Designing a minibinder against holo-[acyl-carrier-protein] synthase

The target is holo-[acyl-carrier-protein] synthase from Halothermothrix orenii.

Target sequence: MIRGIGIDIVEVNRISDMVDKWGERFLNKVYTPYEVNYCKFKSNTYECLAGRFAAKEAFVKMLGTGFKHIYFKDIEVRSDEKGKPYLRIKGNADRLTKESGIKRIHLSISHERKFAIAFVVGEEG

Starting minibinder sequence: QYEDEFFRDFRRFLREHGLNKEFESVIKRKGLNEDEIVRIFFELRGRSEAEIKRIAKKLLEELQ

This is the structural model for those sequences.
């Protein structure tokens, strides 16, 4: 049974503006070292970062709790050997997910020119 | 001791748009963490005044 869904769309230029202005302060607050290292080797670095930002926002929307007691870095986007993104959850994000009866989390990310979009589904089993 | 440039810019942004009292009140009252502040600034920065007012109203309602 689906317990929640979340979607978010992020304008890529808004991510690049934050990085241009505040650099590592912004990156280190929002992204894990894995995510930063993954995206810096992509030809479309800011699209990659925007997709990860959208995924974190979509996850929080899927839970319906807001960012209260959840940190951006507790929601990590990873890629499997085929390049498919998935979520690794820790801290209060993990605790709240389990308390909501969610056992499986599905993630999809798409990019088109100026935007990145992420969709997250939480299901109980 | 100094204040982080990011958060100083955020507070200046709020003052320039007449949003400082409302957001500072919510941040203090709800104990919003730094990540939530980053999210708020991200949502508002670089938009037209009409968009800032519209989005700020929506964000403030969600944070209540």
């Amino acid at each position: 049974m689906i317990r929640g869904i979340g979607i978010d769309i992020v304008e890529v230029n808004r991510i690049s503006d934050m990085v241009d202005k505040w650099g590592e302060r912004f990156l280190n607050k929002v992204y894990t070292p894995y995510e930063v290292n993954y995206c810096k080797f992509k030809s479309n670095t800011y699209e990659c970062l925007a997709g990860r930002f959208a995924a974190k926002e979509a996850f929080v929307k899927m839970l319906g709790t807001g960012f209260k007691h959840i940190y951006f870095k507790d929601i990590e986007v990873r890629s499997d050997e085929k390049g498919k993104p998935y979520l690794r959850i820790k801290g209060n994000a993990d605790r709240l997910t389990k308390e909501s009866g969610i056992k499986r989390i599905h993630l999809s990310i798409s990019h088109e020119r100026k935007f990145a979009i992420a969709f997250v589904v939480g299901e109980e089993g | 001791q100094y204040e982080d440039e990011f958060f100083r810019d955020f507070r200046r942004f709020l003052r320039e748009h007449g949003l400082n009292k409302e957001f500072e009140s919510v941040i203090k009252r709800k104990g919003l963490n730094e990540d939530e502040i980053v999210r708020i600034f991200f949502e508002l920065r670089g938009r037209s005044e009409a968009e800032i007012k519209r989005i700020a109203k929506k964000l403030l309602e969600e944070l209540q």

All structures and binding outcomes described here come from computation, and none has been measured.

What does D4G/E43I do to the starting binder? The pair is predicted to be damaging. Loop position 4 has no steady contact with the target as either Asp or Gly. In helix 3, Ile43 keeps the backbone hydrogen bond to target Arg14 and removes a negative charge near target Glu57, so the contacts do not explain the setback. The starting design remains the template, the best design so far, on which each round builds.

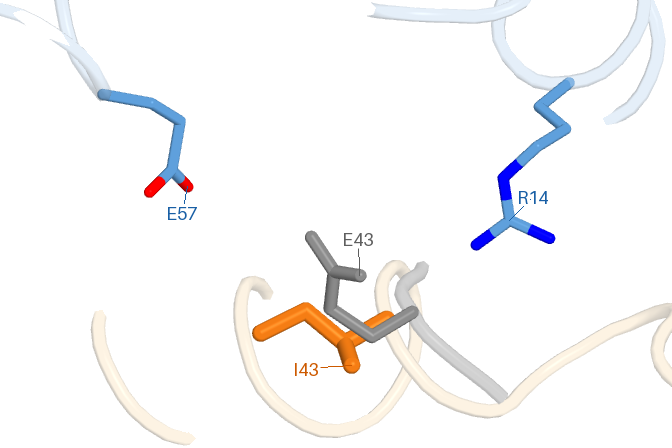
E43I beside target Arg14 and Glu57, with the old side chain in gray, the new one in orange and target residues in blue. The close-ups each come from a single predicted structure, whose polar contacts are dashed; the description keeps to bonds found in a majority of the models.

How does G46T fare in the loop after helix 3? This substitution is predicted to be damaging. Gly46 only grazes target Arg14, whereas Thr46 rests against target Asp17, and binder Asn33 gains a hydrogen bond to the backbone of target Ile70. Added contact is not enough, perhaps because the loop needs a backbone shape that glycine adopts more easily. Gly46 stays.

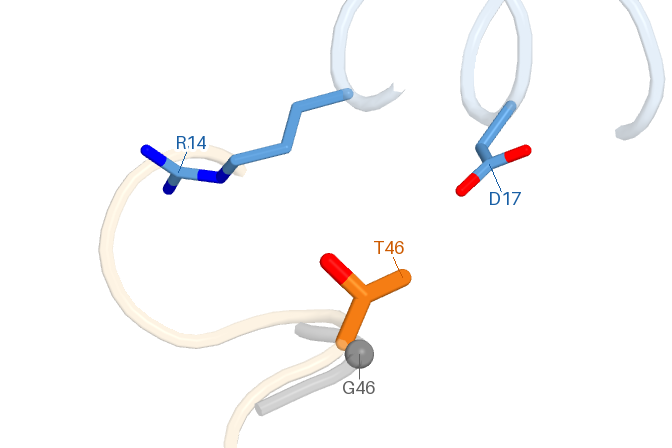
G46T with target Arg14 and Asp17.

What happens with Y2T/R47D, both in loops? The result is predicted to be damaging, and the binder can no longer be placed reliably on the target. In the template, Tyr2 brushes target Arg25, and Arg47 lies against target Arg14 despite their shared positive charge. Aspartate offers the opposite charge but may be too short to replace that packing, although either substitution could be responsible. Neither is kept.

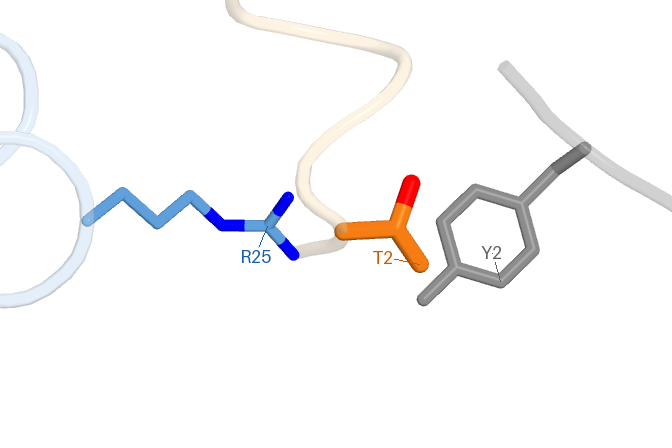
Y2T near target Arg25, with the variant laid onto the template's pose.

What about E43Q on its own? It is predicted to be tolerated, leaving the design about level with the template. Gln43 removes the like-charge pairing with target Glu57, but it lacks the backbone hydrogen bond to target Arg14 and only skims both residues. Elsewhere, binder Glu36 gains a hydrogen bond to the backbone of target His69, and binder Arg45 no longer sits close to target Lys21. Gains and losses may cancel, and the template keeps Glu43.

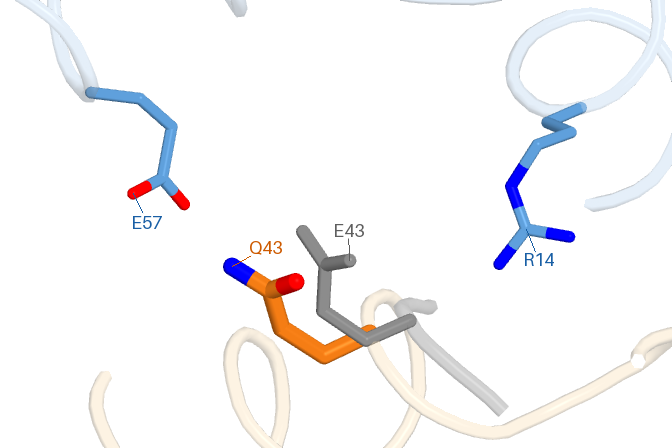
E43Q with target Arg14 and Glu57.

How does D9V/E43R, spanning helices 1 and 3, compare? It is predicted to be damaging and yields no trustworthy bound structure. Binder Asp9 lies against target Trp22 and hydrogen bonds to it, a bond that valine's side chain cannot make. Arg43 could in principle attract target Glu57, but nothing shows that it does. The two effects cannot be separated, and the template stands.

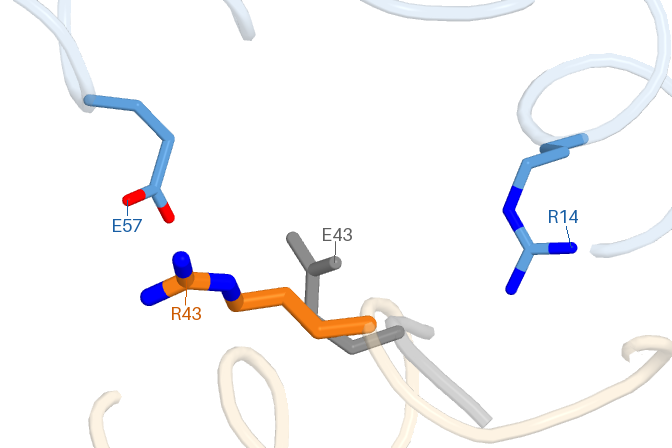
E43R with target Arg14 and Glu57.

What follows from K21E/R45Y in the binder? This pair is predicted to be strongly advantageous and becomes the template. Binder position 21, in helix 2, makes no lasting target contact before or after. In the loop, Arg45 leans on target Trp22 but holds a positive charge near target Lys21. Tyr45 retains the backbone hydrogen bond to target Arg14 and settles against target Met18, Lys21 and Trp22. A neutral aromatic ring plausibly suits this largely nonpolar patch, though no variant isolates its contribution.

Contacts also shift near the binder's N terminus. Asp4 gains a salt bridge with target Lys29 as Glu34 loses its own, Glu5 now lies along target Arg25, and Phe6 reaches target Phe26.

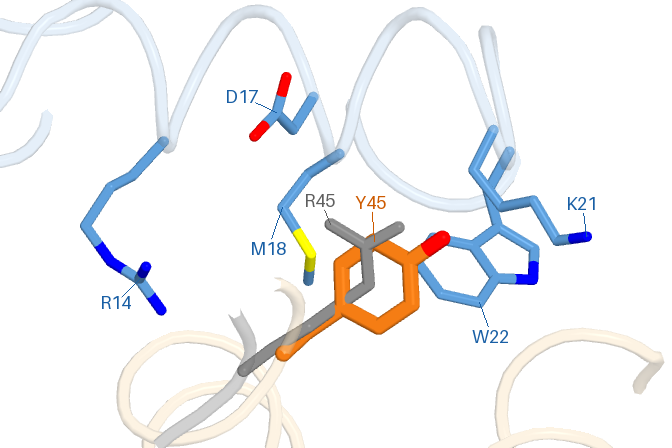
R45Y among target Arg14, Asp17, Met18, Lys21 and Trp22.

How does this template respond to E5L/F6R in helix 1? The change is predicted to be severely damaging and is dropped. Phe6 nestles among target Met18, Trp22, Phe26 and Lys29, while Arg6 finds no steady partner. Leu5 touches target Trp22 and Arg25 but cannot keep Glu5's salt bridge to the latter. Binder Asp9 loses its hydrogen bond to Trp22, and target Lys29 trades binder Asp4 and Phe7 for Glu34 and Asp35. Together these changes suggest that helix 1 loses much of its grip.

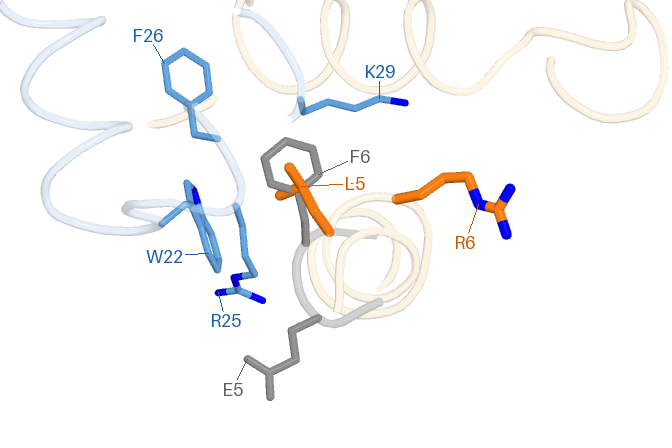
E5L/F6R with target Trp22, Arg25, Phe26 and Lys29, the old binder laid onto the new pose.

What does G46W bring to the loop? It is predicted to be highly damaging. Where glycine makes little contact, Trp46 has a backbone hydrogen bond to target Arg14 and presses on target Asp17. However, binder Glu43 loses its backbone bond to Arg14, and Phe6 parts from target Phe26. Threonine and tryptophan both reach Asp17 and both fare worse, suggesting that a side chain here disturbs the wider fit. Glycine is retained.

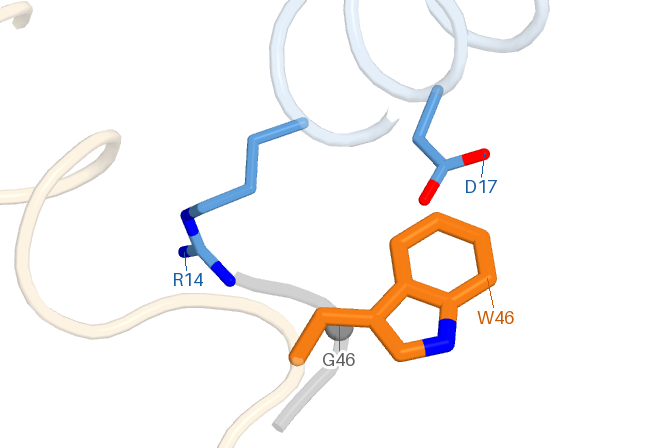
G46W with target Arg14 and Asp17.

Where does D4N/F6D take the design? This round is predicted to be very damaging, so the template is unchanged. Asp6 forms salt bridges with target Arg25 and Lys29, but gives up the ring's nonpolar contacts. Asn4 loses the bridge to Lys29, while binder Glu5 and Phe7 disengage from Arg25 and Lys29, respectively. The new charge pairs apparently cannot repay those losses.

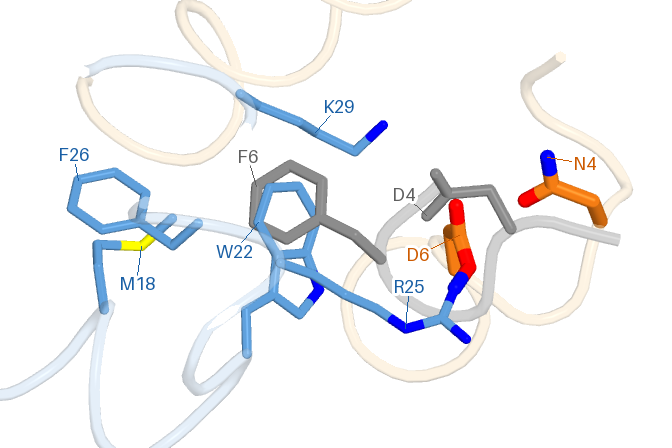
D4N/F6D with target Met18, Trp22, Arg25, Phe26 and Lys29.

And what of D4E/F6D, which keeps position 4 acidic? It too is predicted to be very damaging and is set aside. Glu4 makes no steady contact, and Asp6 only brushes target Trp22 and Arg25. Binder Glu34 pairs with target Lys29 and Arg39 reaches target Phe72, but binder Glu5, Phe7 and Asp9 all lose contacts. Every variant lacking Phe6 fares much worse, which points to the ring, although each carries another substitution.

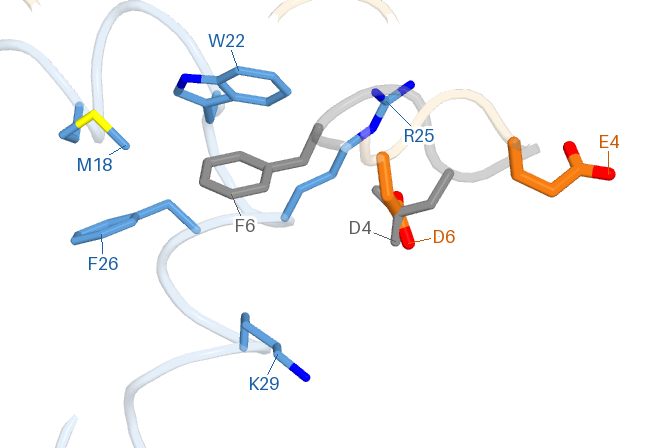
D4E/F6D with target Met18, Trp22, Arg25, Phe26 and Lys29.

What is the effect of D35L, early in helix 3? Leucine here is predicted to be severely damaging and is not carried forward. Like Asp35, it lies against target Tyr71 and Phe72, but its side chain cannot hydrogen bond to the Phe72 backbone. Binder Asn33 also loses its bond to the backbone of target Phe67, and Val38 leaves Phe72, while Glu34 regains its bridge to target Lys29. The site seems to need a polar group for the target's backbone, and leucine's bulk may add to the cost.

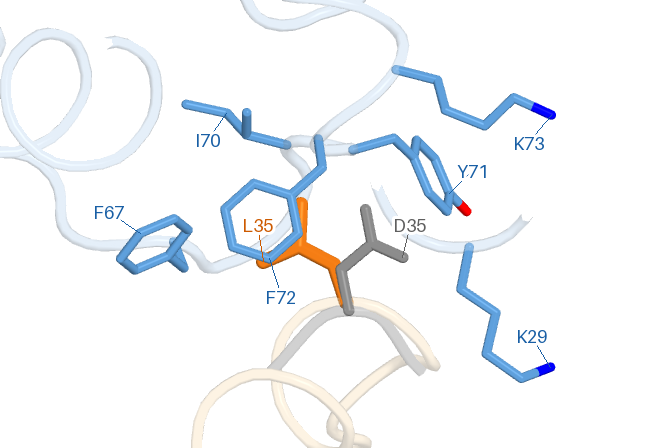
D35L with target Lys29, Phe67, Ile70, Tyr71, Phe72 and Lys73.

How do the loops flanking helix 3 take N33Q/R47D? The pair is predicted to be strongly damaging, with no dependable placement of the binder. Asn33 bonds to the backbone of target Phe67 and touches target Tyr71, a geometry that the longer glutamine may not match. Arg47, which lies against target Arg14, is again replaced. Both rounds containing R47D lose a reliable pose, which casts suspicion on it without isolating it. The template holds.

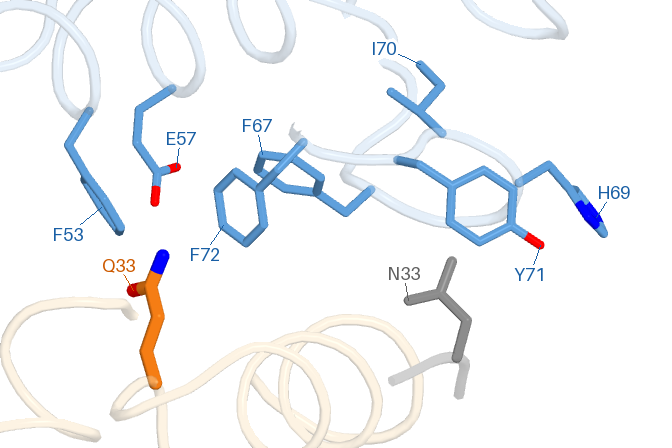
N33Q with target Phe53, Glu57, Phe67, His69, Ile70, Tyr71 and Phe72, the variant laid onto the template's pose.

What comes of R39Y/F42R within helix 3? It is predicted to be highly damaging, and the bound arrangement becomes uncertain. In the template, Arg39 forms a salt bridge with target Glu57 and lies against target Phe67, while Phe42 fits among target Arg14, Ile15, Met18 and Phe53. The substitutions remove a complementary charge and introduce a charge at a mostly hydrophobic site. Either could be costly, and neither is adopted.

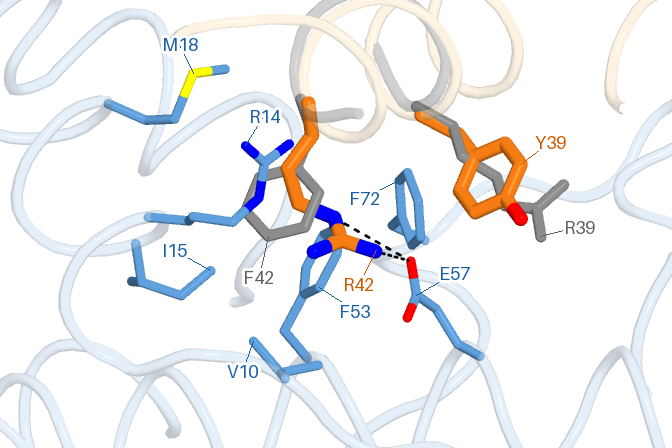
R39Y/F42R with target Val10, Arg14, Ile15, Met18, Phe53, Glu57 and Phe72.

How does E36R/Y45E turn out? This combination is predicted to be severely damaging and gives no convincing complex. Glu36, in helix 3, touches target Phe67 and hydrogen bonds to the backbone of target Lys68, where an arginine might be repelled. Glu45 could complement target Lys21, but lacks the ring that covers target Met18 and Trp22. The blame cannot be divided, and both template residues remain.

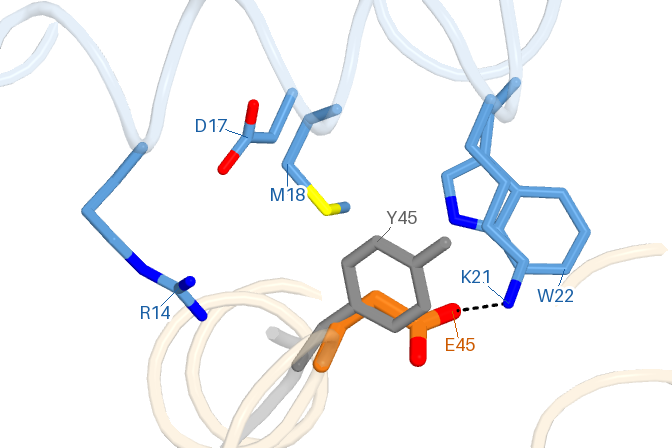
Y45E with target Arg14, Asp17, Met18, Lys21 and Trp22.

What if helix 3 carries E36M/F42D? The outcome is predicted to be very damaging, with the binder's position again unresolved. Methionine lacks the carboxylate that likely lets Glu36 bond to the target backbone. Aspartate is too small and polar to fill Phe42's place against target Ile15, Met18 and Phe53. Both charges tried at position 42 accompany large losses, consistent with a hydrophobic requirement, though neither is tested alone. The pair is discarded.

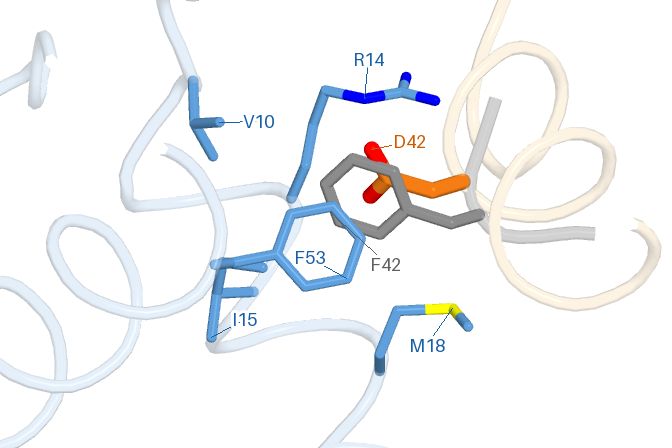
F42D with target Val10, Arg14, Ile15, Met18 and Phe53.

What does D35S do early in helix 3? Serine is predicted to be advantageous and enters the template. Like aspartate, it rests against target Tyr71 and Phe72 and hydrogen bonds to the Phe72 backbone. Binder Asn33 gains a bond to the backbone of target Ile70, and Glu34 comes to lie against target Lys29. Comparing Asp, Leu and Ser suggests that the hydrogen bond matters and that a small, uncharged side chain supplies it more comfortably.

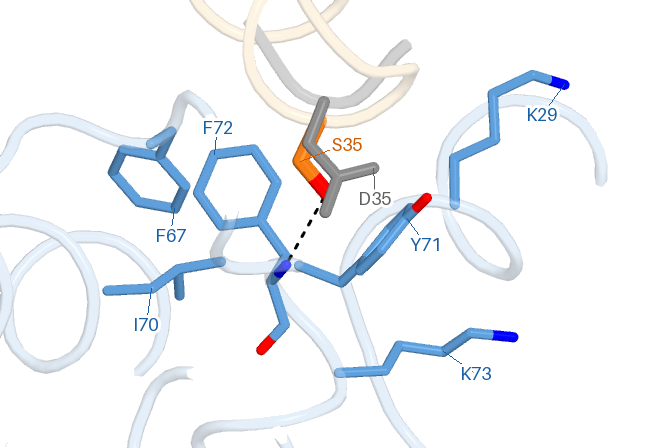
D35S with target Lys29, Phe67, Ile70, Tyr71, Phe72 and Lys73.

The best design overall carries K21E/D35S/R45Y. It is predicted to be far better than the start, and its interface is modelled with confidence.

Final sequence: QYEDEFFRDFRRFLREHGLNEEFESVIKRKGLNESEIVRIFFELYGRSEAEIKRIAKKLLEELQ

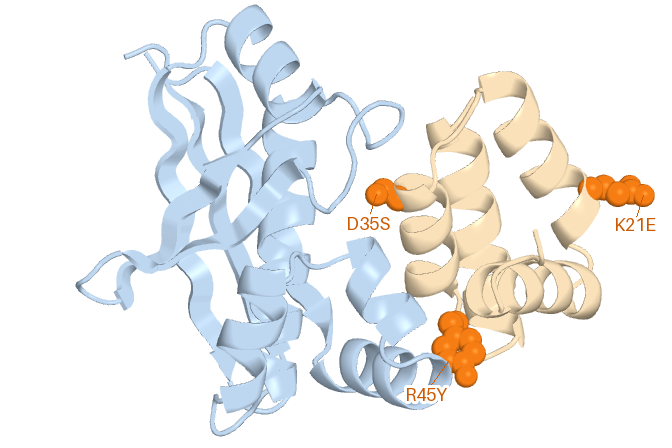
The final complex, with the target in pale blue, the binder in pale orange and the K21E/D35S/R45Y side chains as orange spheres.

What, then, does this target want from a binder? The predictions favor aromatic side chains over its nonpolar helical surface: binder Phe6 against target Met18, Trp22 and Phe26, Phe42 against Ile15, Met18 and Phe53, and Tyr45 against Met18 and Trp22. Binder Val38 and Phe41 extend this packing. Around it they favor acidic partners, with binder Asp4, Glu5 and Asp9 meeting target Lys29, Arg25 and Trp22, respectively. Along the target loop from Phe67 to Phe72, they favor polar side chains that bond to the backbone, namely Asn33, Glu36 and a small Ser35. Binder Arg39 stays against target Glu57 and Phe67, and Arg47 against target Arg14, while position 43 accepts Glu or Gln.

Single substitutions argue against leucine at position 35 and against branched or bulky replacements for Gly46. Paired substitutions argue, less directly, against charges at positions 6, 42 and 45 and against aspartate at 47, even where an opposite charge on the target lies nearby.